Student: An isoleucine sits among the charged side chains on a helical face of our target, a Streptococcus sodium-dependent phosphate transporter. How does the nanobody meet it?

Target sequence: MLTNILDSSRDLERIGDHTEALLNLTDYLQRKNVEFSDAALKELEEVYRQTSDFIKDALDSVENNDIEKARSLVERHEAINKIERVLRKTHIKRLNKGECSTQVGVNFIDIISHYTRVSDHAMNLAEKVFAEQI

Starting nanobody: QVQLQESGGGLVQAGGSLRLSCAASGTDLRIYLSGWYRQAPGKEREFVATIDRDDDTDYADSVKGRFTISRDNAKNTVYLQMNSLKPEDTAVYYCAVLGVDSDSPGYARTYWGQGTQVTVSS

Structure prediction before any mutation:
């Protein structure tokens, strides 16, 4: 019990850290007037929505001790990770072909990495819900 | 409601060819990854091939050089061309699609077809 409480506190702290990093990165990109293409913005919005809904549902499963909801999140987490891998490959190709600037491509990948890190920590929280029932 | 319809399975002699098709219907999907998996009797479902939205492909070692995955974006259809078929390719072949329903946005899901039987005789 104590180990799960300490691990959950660290996962919540890591979610906060990545959220703060995203806010700082967003402010930096606005100051530098970095412009993503319409396609890249749509991709960022989609990952944001998937991750945001996932975190909300993971926290809800912890708050309500909802074992079935927590178990259902495993496949969603895998889907988010697969989407991240597809988008990462897409943007590496854009960089290699000179179809976006290094600044645009690197920052896109960095944003997506922060989103997926948040989802990883949220999944760790949800896993404790169904692991405790064993 | 998303539905995946496989077709093109059947009985074929070793060394022969088949072309599987998987058409998505019922709603518009924003597709990130499509693929084929197969399950032989008494075995676990195994990966065969994938294609992403940039047409990058990946294949299981056992089918490289013999199978080709492709897609038609206009029809939301994925194909598997299977050449030089062997008896060990006998299995139920399943289409799988990772996507988001564009008409009722929710979370991303992997959708599965019902499967089509491929039988390769000696």
């Amino acid at each position: 019990m104590l180990t799960n409480i300490l691990d959950s506190s660290r996962d919540l702290e890591r979610i906060g850290d990545h959220t703060e990093a995203l806010l700082n990165l967003t402010d930096y990109l606005q100051r530098k007037n970095v412009e993503f293409s319409d396609a890249a913005l749509k991709e960022l919005e989609e990952v944001y929505r998937q991750t945001s809904d996932f975190i909300k549902d993971a926290l809800d499963s912890v708050e309500n001790n909802d074992i079935e909801k927590a178990r259902s999140l495993v496949e969603r987490h895998e889907a988010i990770n697969k989407i991240e891998r597809v988008l990462r490959k897409t943007h590496i190709k854009r960089l290699n072909k000179g179809e976006c600037s290094t600044q645009v491509g690197v920052n896109f990948i960095d944003i997506i990495s922060h989103y997926t890190r948040v989802s990883d920590h949220a999944m760790n929280l949800a896993e404790k819900v169904f692991a405790e029932q064993i | 409601q998303v539905q995946l319809q496989e077709s093109g399975g059947g009985l074929v002699q070793a060394g022969g060819s088949l072309r599987l098709s998987c058409a998505a219907s019922g709603t518009d999907l924003r597709i990130y990854l499509s693929g084929w998996y197969r399950q032989a009797p008494g075995k676990e479902r195994e990966f065969v091939a994938t294609i992403d939205r940039d047409d990058d492909t990946d294949y299981a070692d056992s089918v490289k050089g013999r199978f080709t995955i492709s897609r038609d974006n206009a029809k939301n259809t994925v194909y598997l061309q299977m050449n030089s078929l062997k008896p060990e390719d006998t299995a139920v072949y399943y289409c799988a699609v990772l996507g988001v329903d564009s008409d009722s946005p929710g979370y991303a899901r992997t959708y599965w077809g019902q499967g089509t039987q491929v039988t390769v005789s000696s």

Tutor: All structures and outcomes here are computed, not measured, and reflect how a model judges each variant's interface. Numbering runs sequentially along each chain, without an antibody scheme. That isoleucine is target I83, touched by binder Y32 in CDR1 and L98 in CDR3. In CDR2, binder D52, R53 and D56 form salt bridges with target K89, E43 and K93, respectively.

Student: What do Y32->W, L98->Y and V100->T do together?

Tutor: Predicted binding is about the same, so the starting design remains the current lead. The nanobody changes pose: W32 and Y98 leave target I83 for the area around V106, and position 100 stays marginal. The larger rings may not fit the original site.

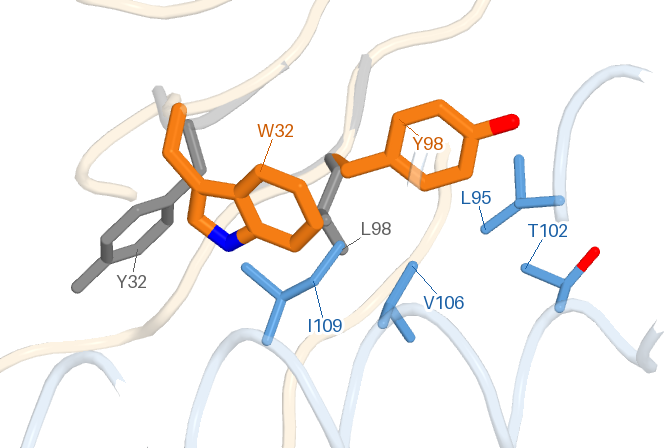
L98->Y and Y32->W near target T102, V106 and I109, with the old binder laid onto the new pose, old side chains gray, new ones orange and target residues blue. Each close-up shows one of several predicted models, with close polar atoms joined by dashes; a bond that most other predictions lack is treated as absent in the text.

Student: And L98->I with V100->W?

Tutor: This mutant is a better predicted binder and becomes the current lead. I98 keeps leucine's contacts with target A79, K82 and I83. Where V100 only grazed the surface, W100 lies against target E46, Q50 and I83 and hydrogen-bonds to Q50. Binder Y32 also gains a hydrogen bond to target E46, and binder A108 settles against target A79 and I80. Fuller packing probably helps, though neither mutation is tested alone.

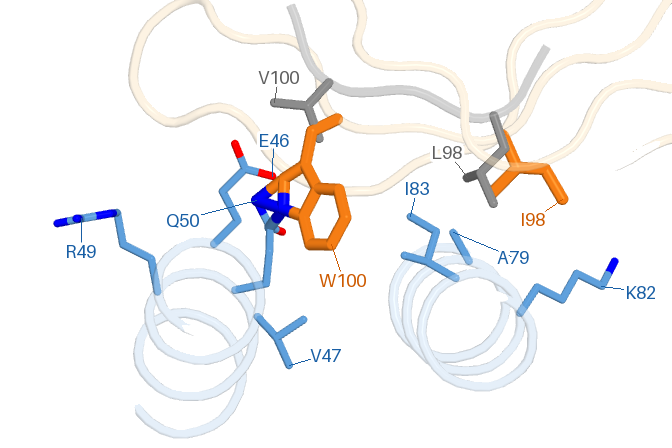
L98->I and V100->W beside target E46, Q50, A79, K82 and I83.

Student: What about L33->E, Y107->F and R109->P?

Tutor: They make a far poorer predicted binder, with no reliable placement on the target. Previously, Y107 rested on target R76, while L33 and R109 brushed target V86 and A79. A charge beside valine or a proline constraining CDR3 could be responsible.

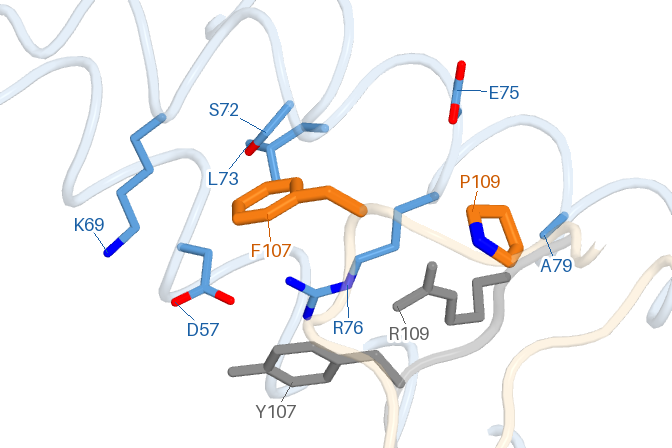
Y107->F and R109->P laid onto the earlier pose, near target D57, R76 and A79.

Student: How does D56->Y fare?

Tutor: It is a poorer predicted binder. Aspartate paired with target K89 and K93, whereas tyrosine leans on K89 and I92 in an altered pose. Packing apparently cannot replace a negative charge beside these lysines.

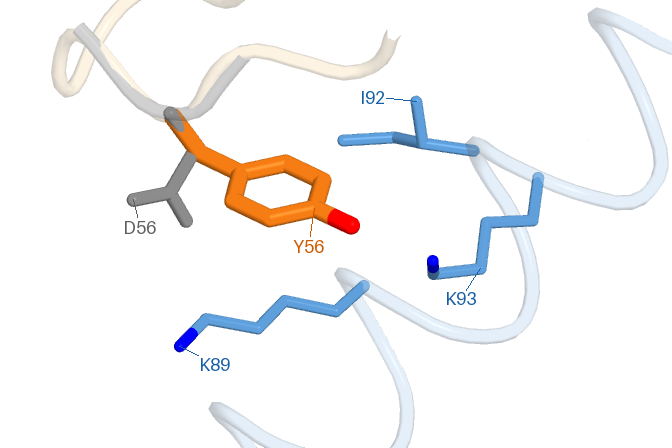
D56->Y near target K89, I92 and K93, with the old binder laid onto the new pose.

Student: D52->Y with Y107->T?

Tutor: That gives a far poorer predicted binder, lacking any dependable pose. D52 lay against target V86 and bridged to K89, and Y107 covered target R76. Losing either the charge or that ring might explain it.

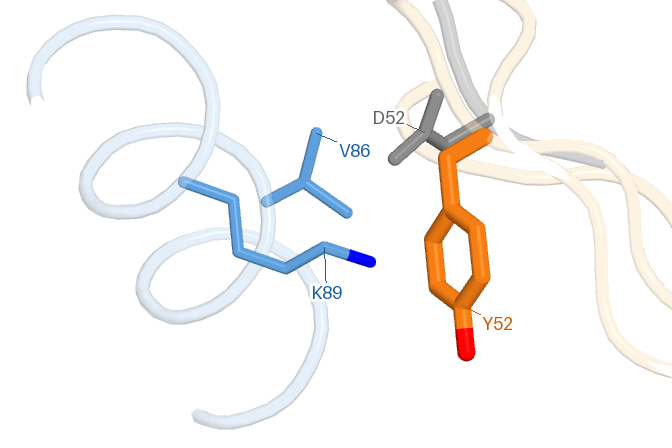
D52->Y laid onto the earlier pose, beside target V86 and K89.

Student: Suppose D52->Y comes with Y32->H?

Tutor: Again the mutant is a far poorer predicted binder and cannot be placed with confidence. Y32 had touched target I83 and L87 and hydrogen-bonded to E46. The shared D52->Y is a suspect, but it never appears alone.

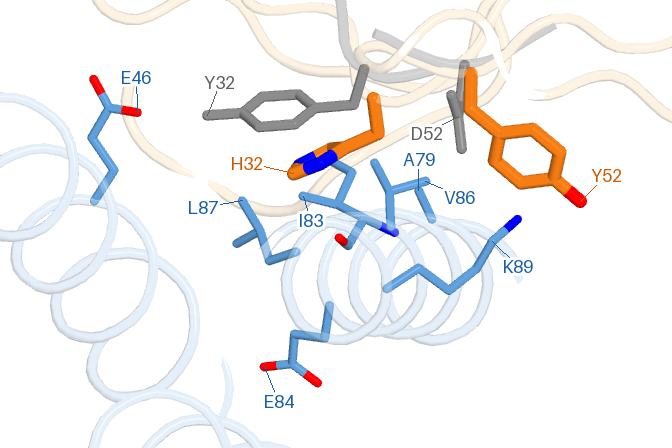
Y32->H and D52->Y laid onto the earlier pose, near target E46, I83, L87 and K89.

Student: What happens with Y32->G and D56->P?

Tutor: The result is a much poorer predicted binder. In a changed pose, G32 merely skims target R88 and P56 finds no lasting partner. Removing both the ring on target I83 and the acid beside the lysines plausibly leaves too little to hold the original arrangement.

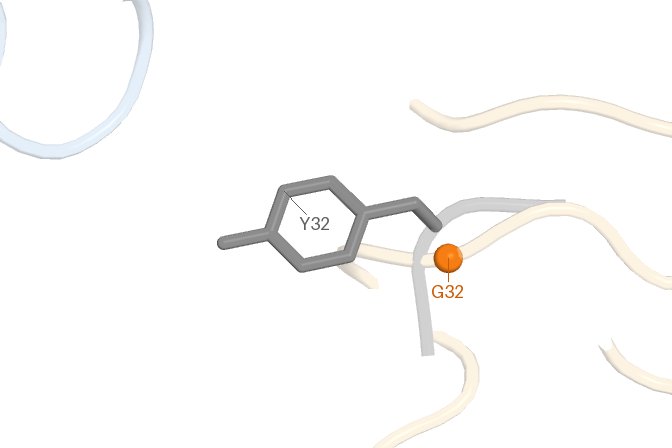
Y32->G, with the old binder laid onto the new pose and no target residue near enough to draw.

Student: And D52->E with I98->L?

Tutor: This is a far poorer predicted binder. E52 keeps the salt bridge to target K89 but loses aspartate's contact with V86, while L98 still meets target A79, K82 and I83. Such modest contact changes don't explain so large a drop.

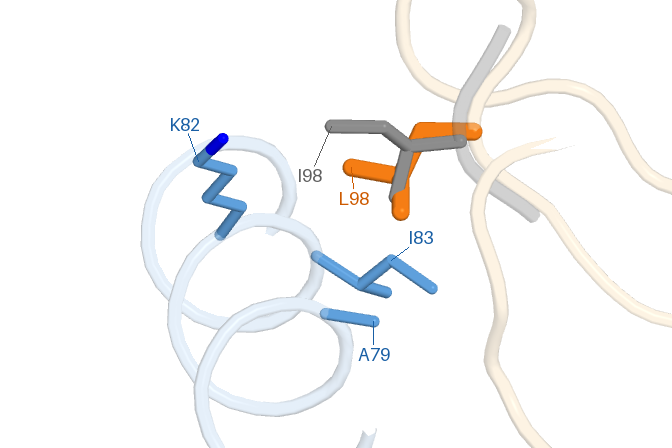
I98->L beside target A79, K82 and I83.

Student: What of Y32->W, W100->V and A108->N?

Tutor: Together they yield a poorer predicted binder. All three positions move to the area around target V106, giving up the hydrogen bonds that W100 and the A108 backbone made to target Q50. Both mutants carrying W32 land there, hinting that tryptophan fits the original site badly.

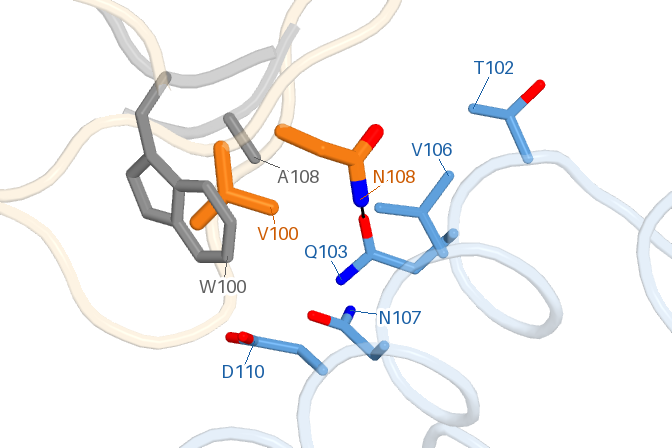
A108->N and W100->V near target V106 and D110, with the old binder laid onto the new pose.

Student: What does I98->P do?

Tutor: It makes a far poorer predicted binder with no trustworthy pose. Proline lacks a backbone NH and restricts the chain, so it may distort the base of CDR3 as well as forfeit isoleucine's fit against target A79, K82 and I83.

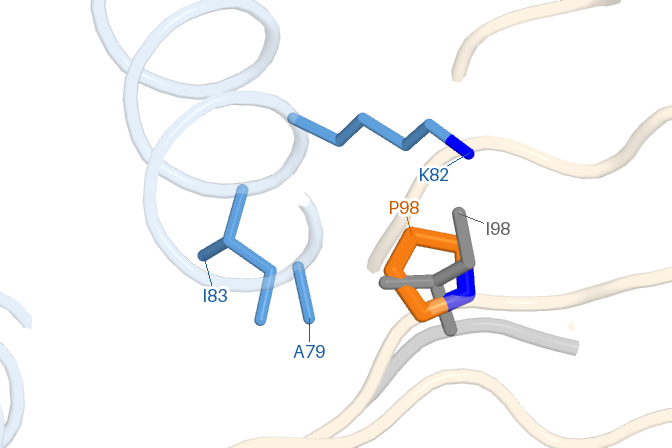
I98->P with target A79, K82 and I83.

Student: How about Y32->R, D54->E and Y107->N?

Tutor: This is a comparable predicted binder, and the current lead stays. The pose differs, however. R32 has no stable contact, position 54 trades target T90 for R88 and a salt bridge to R117, and position 107 leaves target R76 to hydrogen-bond with Y28 and Q103. These new contacts may offset the losses, so the tie says little about the original site.

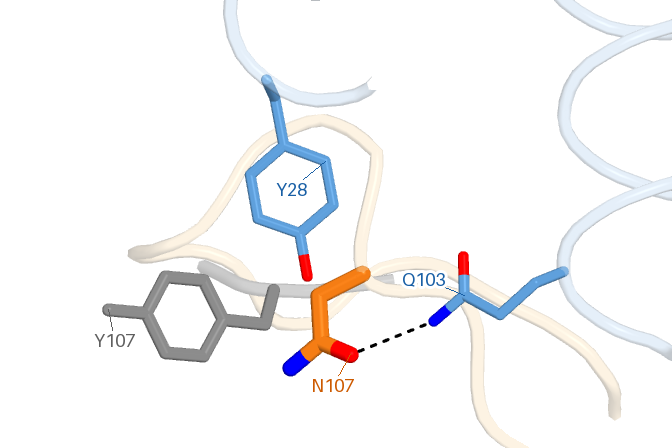
Y107->N near target Y28 and Q103, with the old binder laid onto the new pose.

Student: And I98->Q?

Tutor: The mutant is a far poorer predicted binder. The nanobody shifts, and glutamine hydrogen-bonds to the backbone of target V106. A polar amide presumably suits the greasy surface of target A79 and I83 less well than isoleucine does.

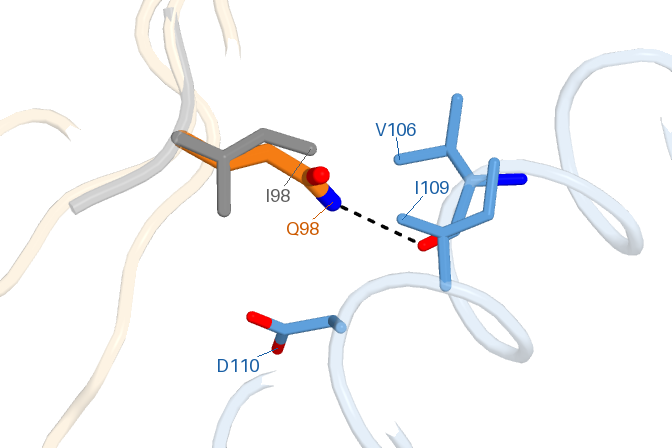
I98->Q near target V106, I109 and D110, with the old binder laid onto the new pose.

Student: What about Y32->F?

Tutor: It is a better predicted binder, so F32 joins I98 and W100 in the current lead. The ring stays on target I83 and L87 while the hydrogen bond to E46 disappears, and binder R53 regains contact with target V86. The ring seems to be what this nonpolar patch needs, with the hydroxyl dispensable.

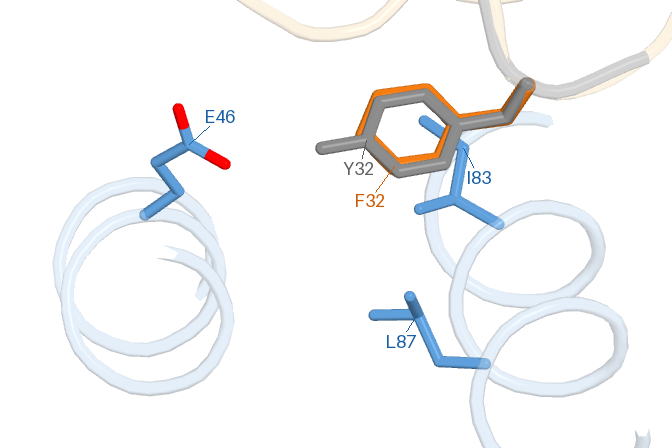
Y32->F beside target E46, I83 and L87.

Student: And R53->L, D54->Y and W100->I?

Tutor: They give a better predicted binder, and all three enter the current lead. L53 loses arginine's salt bridge to target E43 and only grazes E43 and V86. Y54 lies against target E43 and T90, hydrogen-bonding to E43 where aspartate bonded to T90. I100 keeps target Q50 and I83 but releases E46. Tyrosine may compensate for the lost bridge, though no single mutation can be credited.

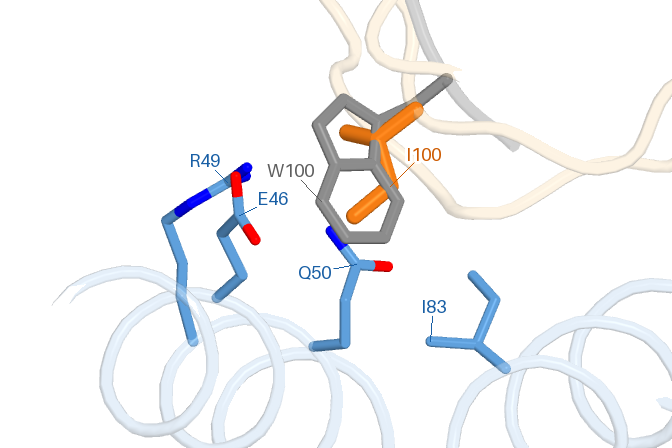
W100->I beside target E46, R49, Q50 and I83.

Student: How does F32->R fare?

Tutor: It is a far poorer predicted binder. The pose changes, and contact with target I83 and L87 gives way to a faint touch on D110. That nonpolar patch probably accommodates a charge badly.

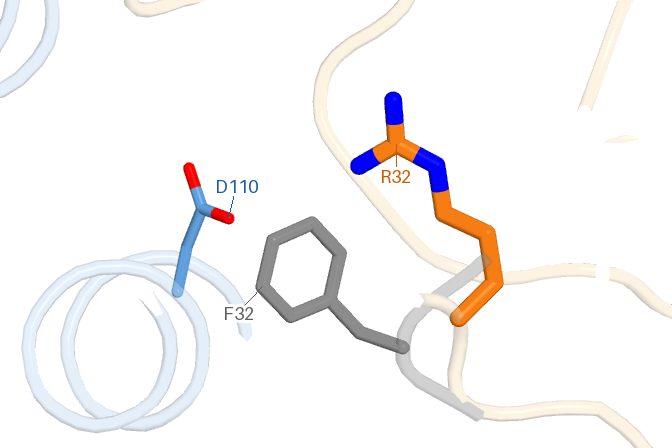
F32->R near target D110, with the old binder laid onto the new pose.

Student: Which design is best overall?

Tutor: The current lead, carrying Y32->F, R53->L, D54->Y, L98->I and V100->I. It is a far better predicted binder than the start, with a confidently modelled interface.

Its sequence: QVQLQESGGGLVQAGGSLRLSCAASGTDLRIFLSGWYRQAPGKEREFVATIDLYDDTDYADSVKGRFTISRDNAKNTVYLQMNSLKPEDTAVYYCAVIGIDSDSPGYARTYWGQGTQVTVSS

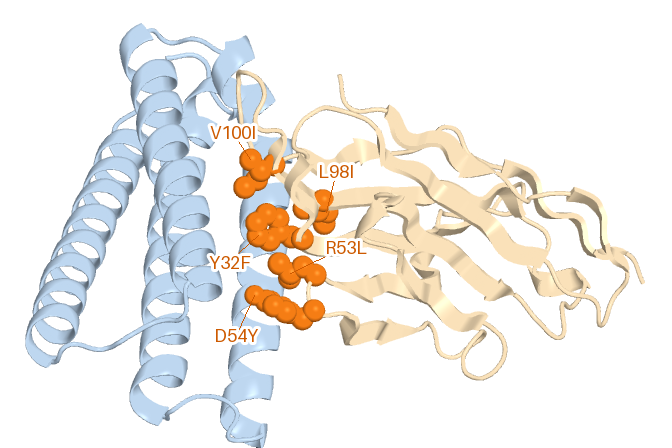
The final complex, with the target pale blue, the binder pale orange and side chains that differ from the start as orange spheres.

Student: So what does this target want?

Tutor: The predictions favor nonpolar side chains around target I83: phenylalanine at binder position 32, isoleucine at 98, and isoleucine or tryptophan at 100. Around that core, they favor keeping binder D52 and D56 by target K89 and K93. In the best design, binder Y54 hydrogen-bonds to target E43, binder R30 pairs with target E46, binder Y107 meets target D57 and R76, and the CDR3 backbone holds target Q50.

The predictions disfavor arginine replacing binder F32, proline or glutamine at 98, and tyrosine at 56. Replacing binder D52 also looks risky, though that evidence comes only from combined mutations.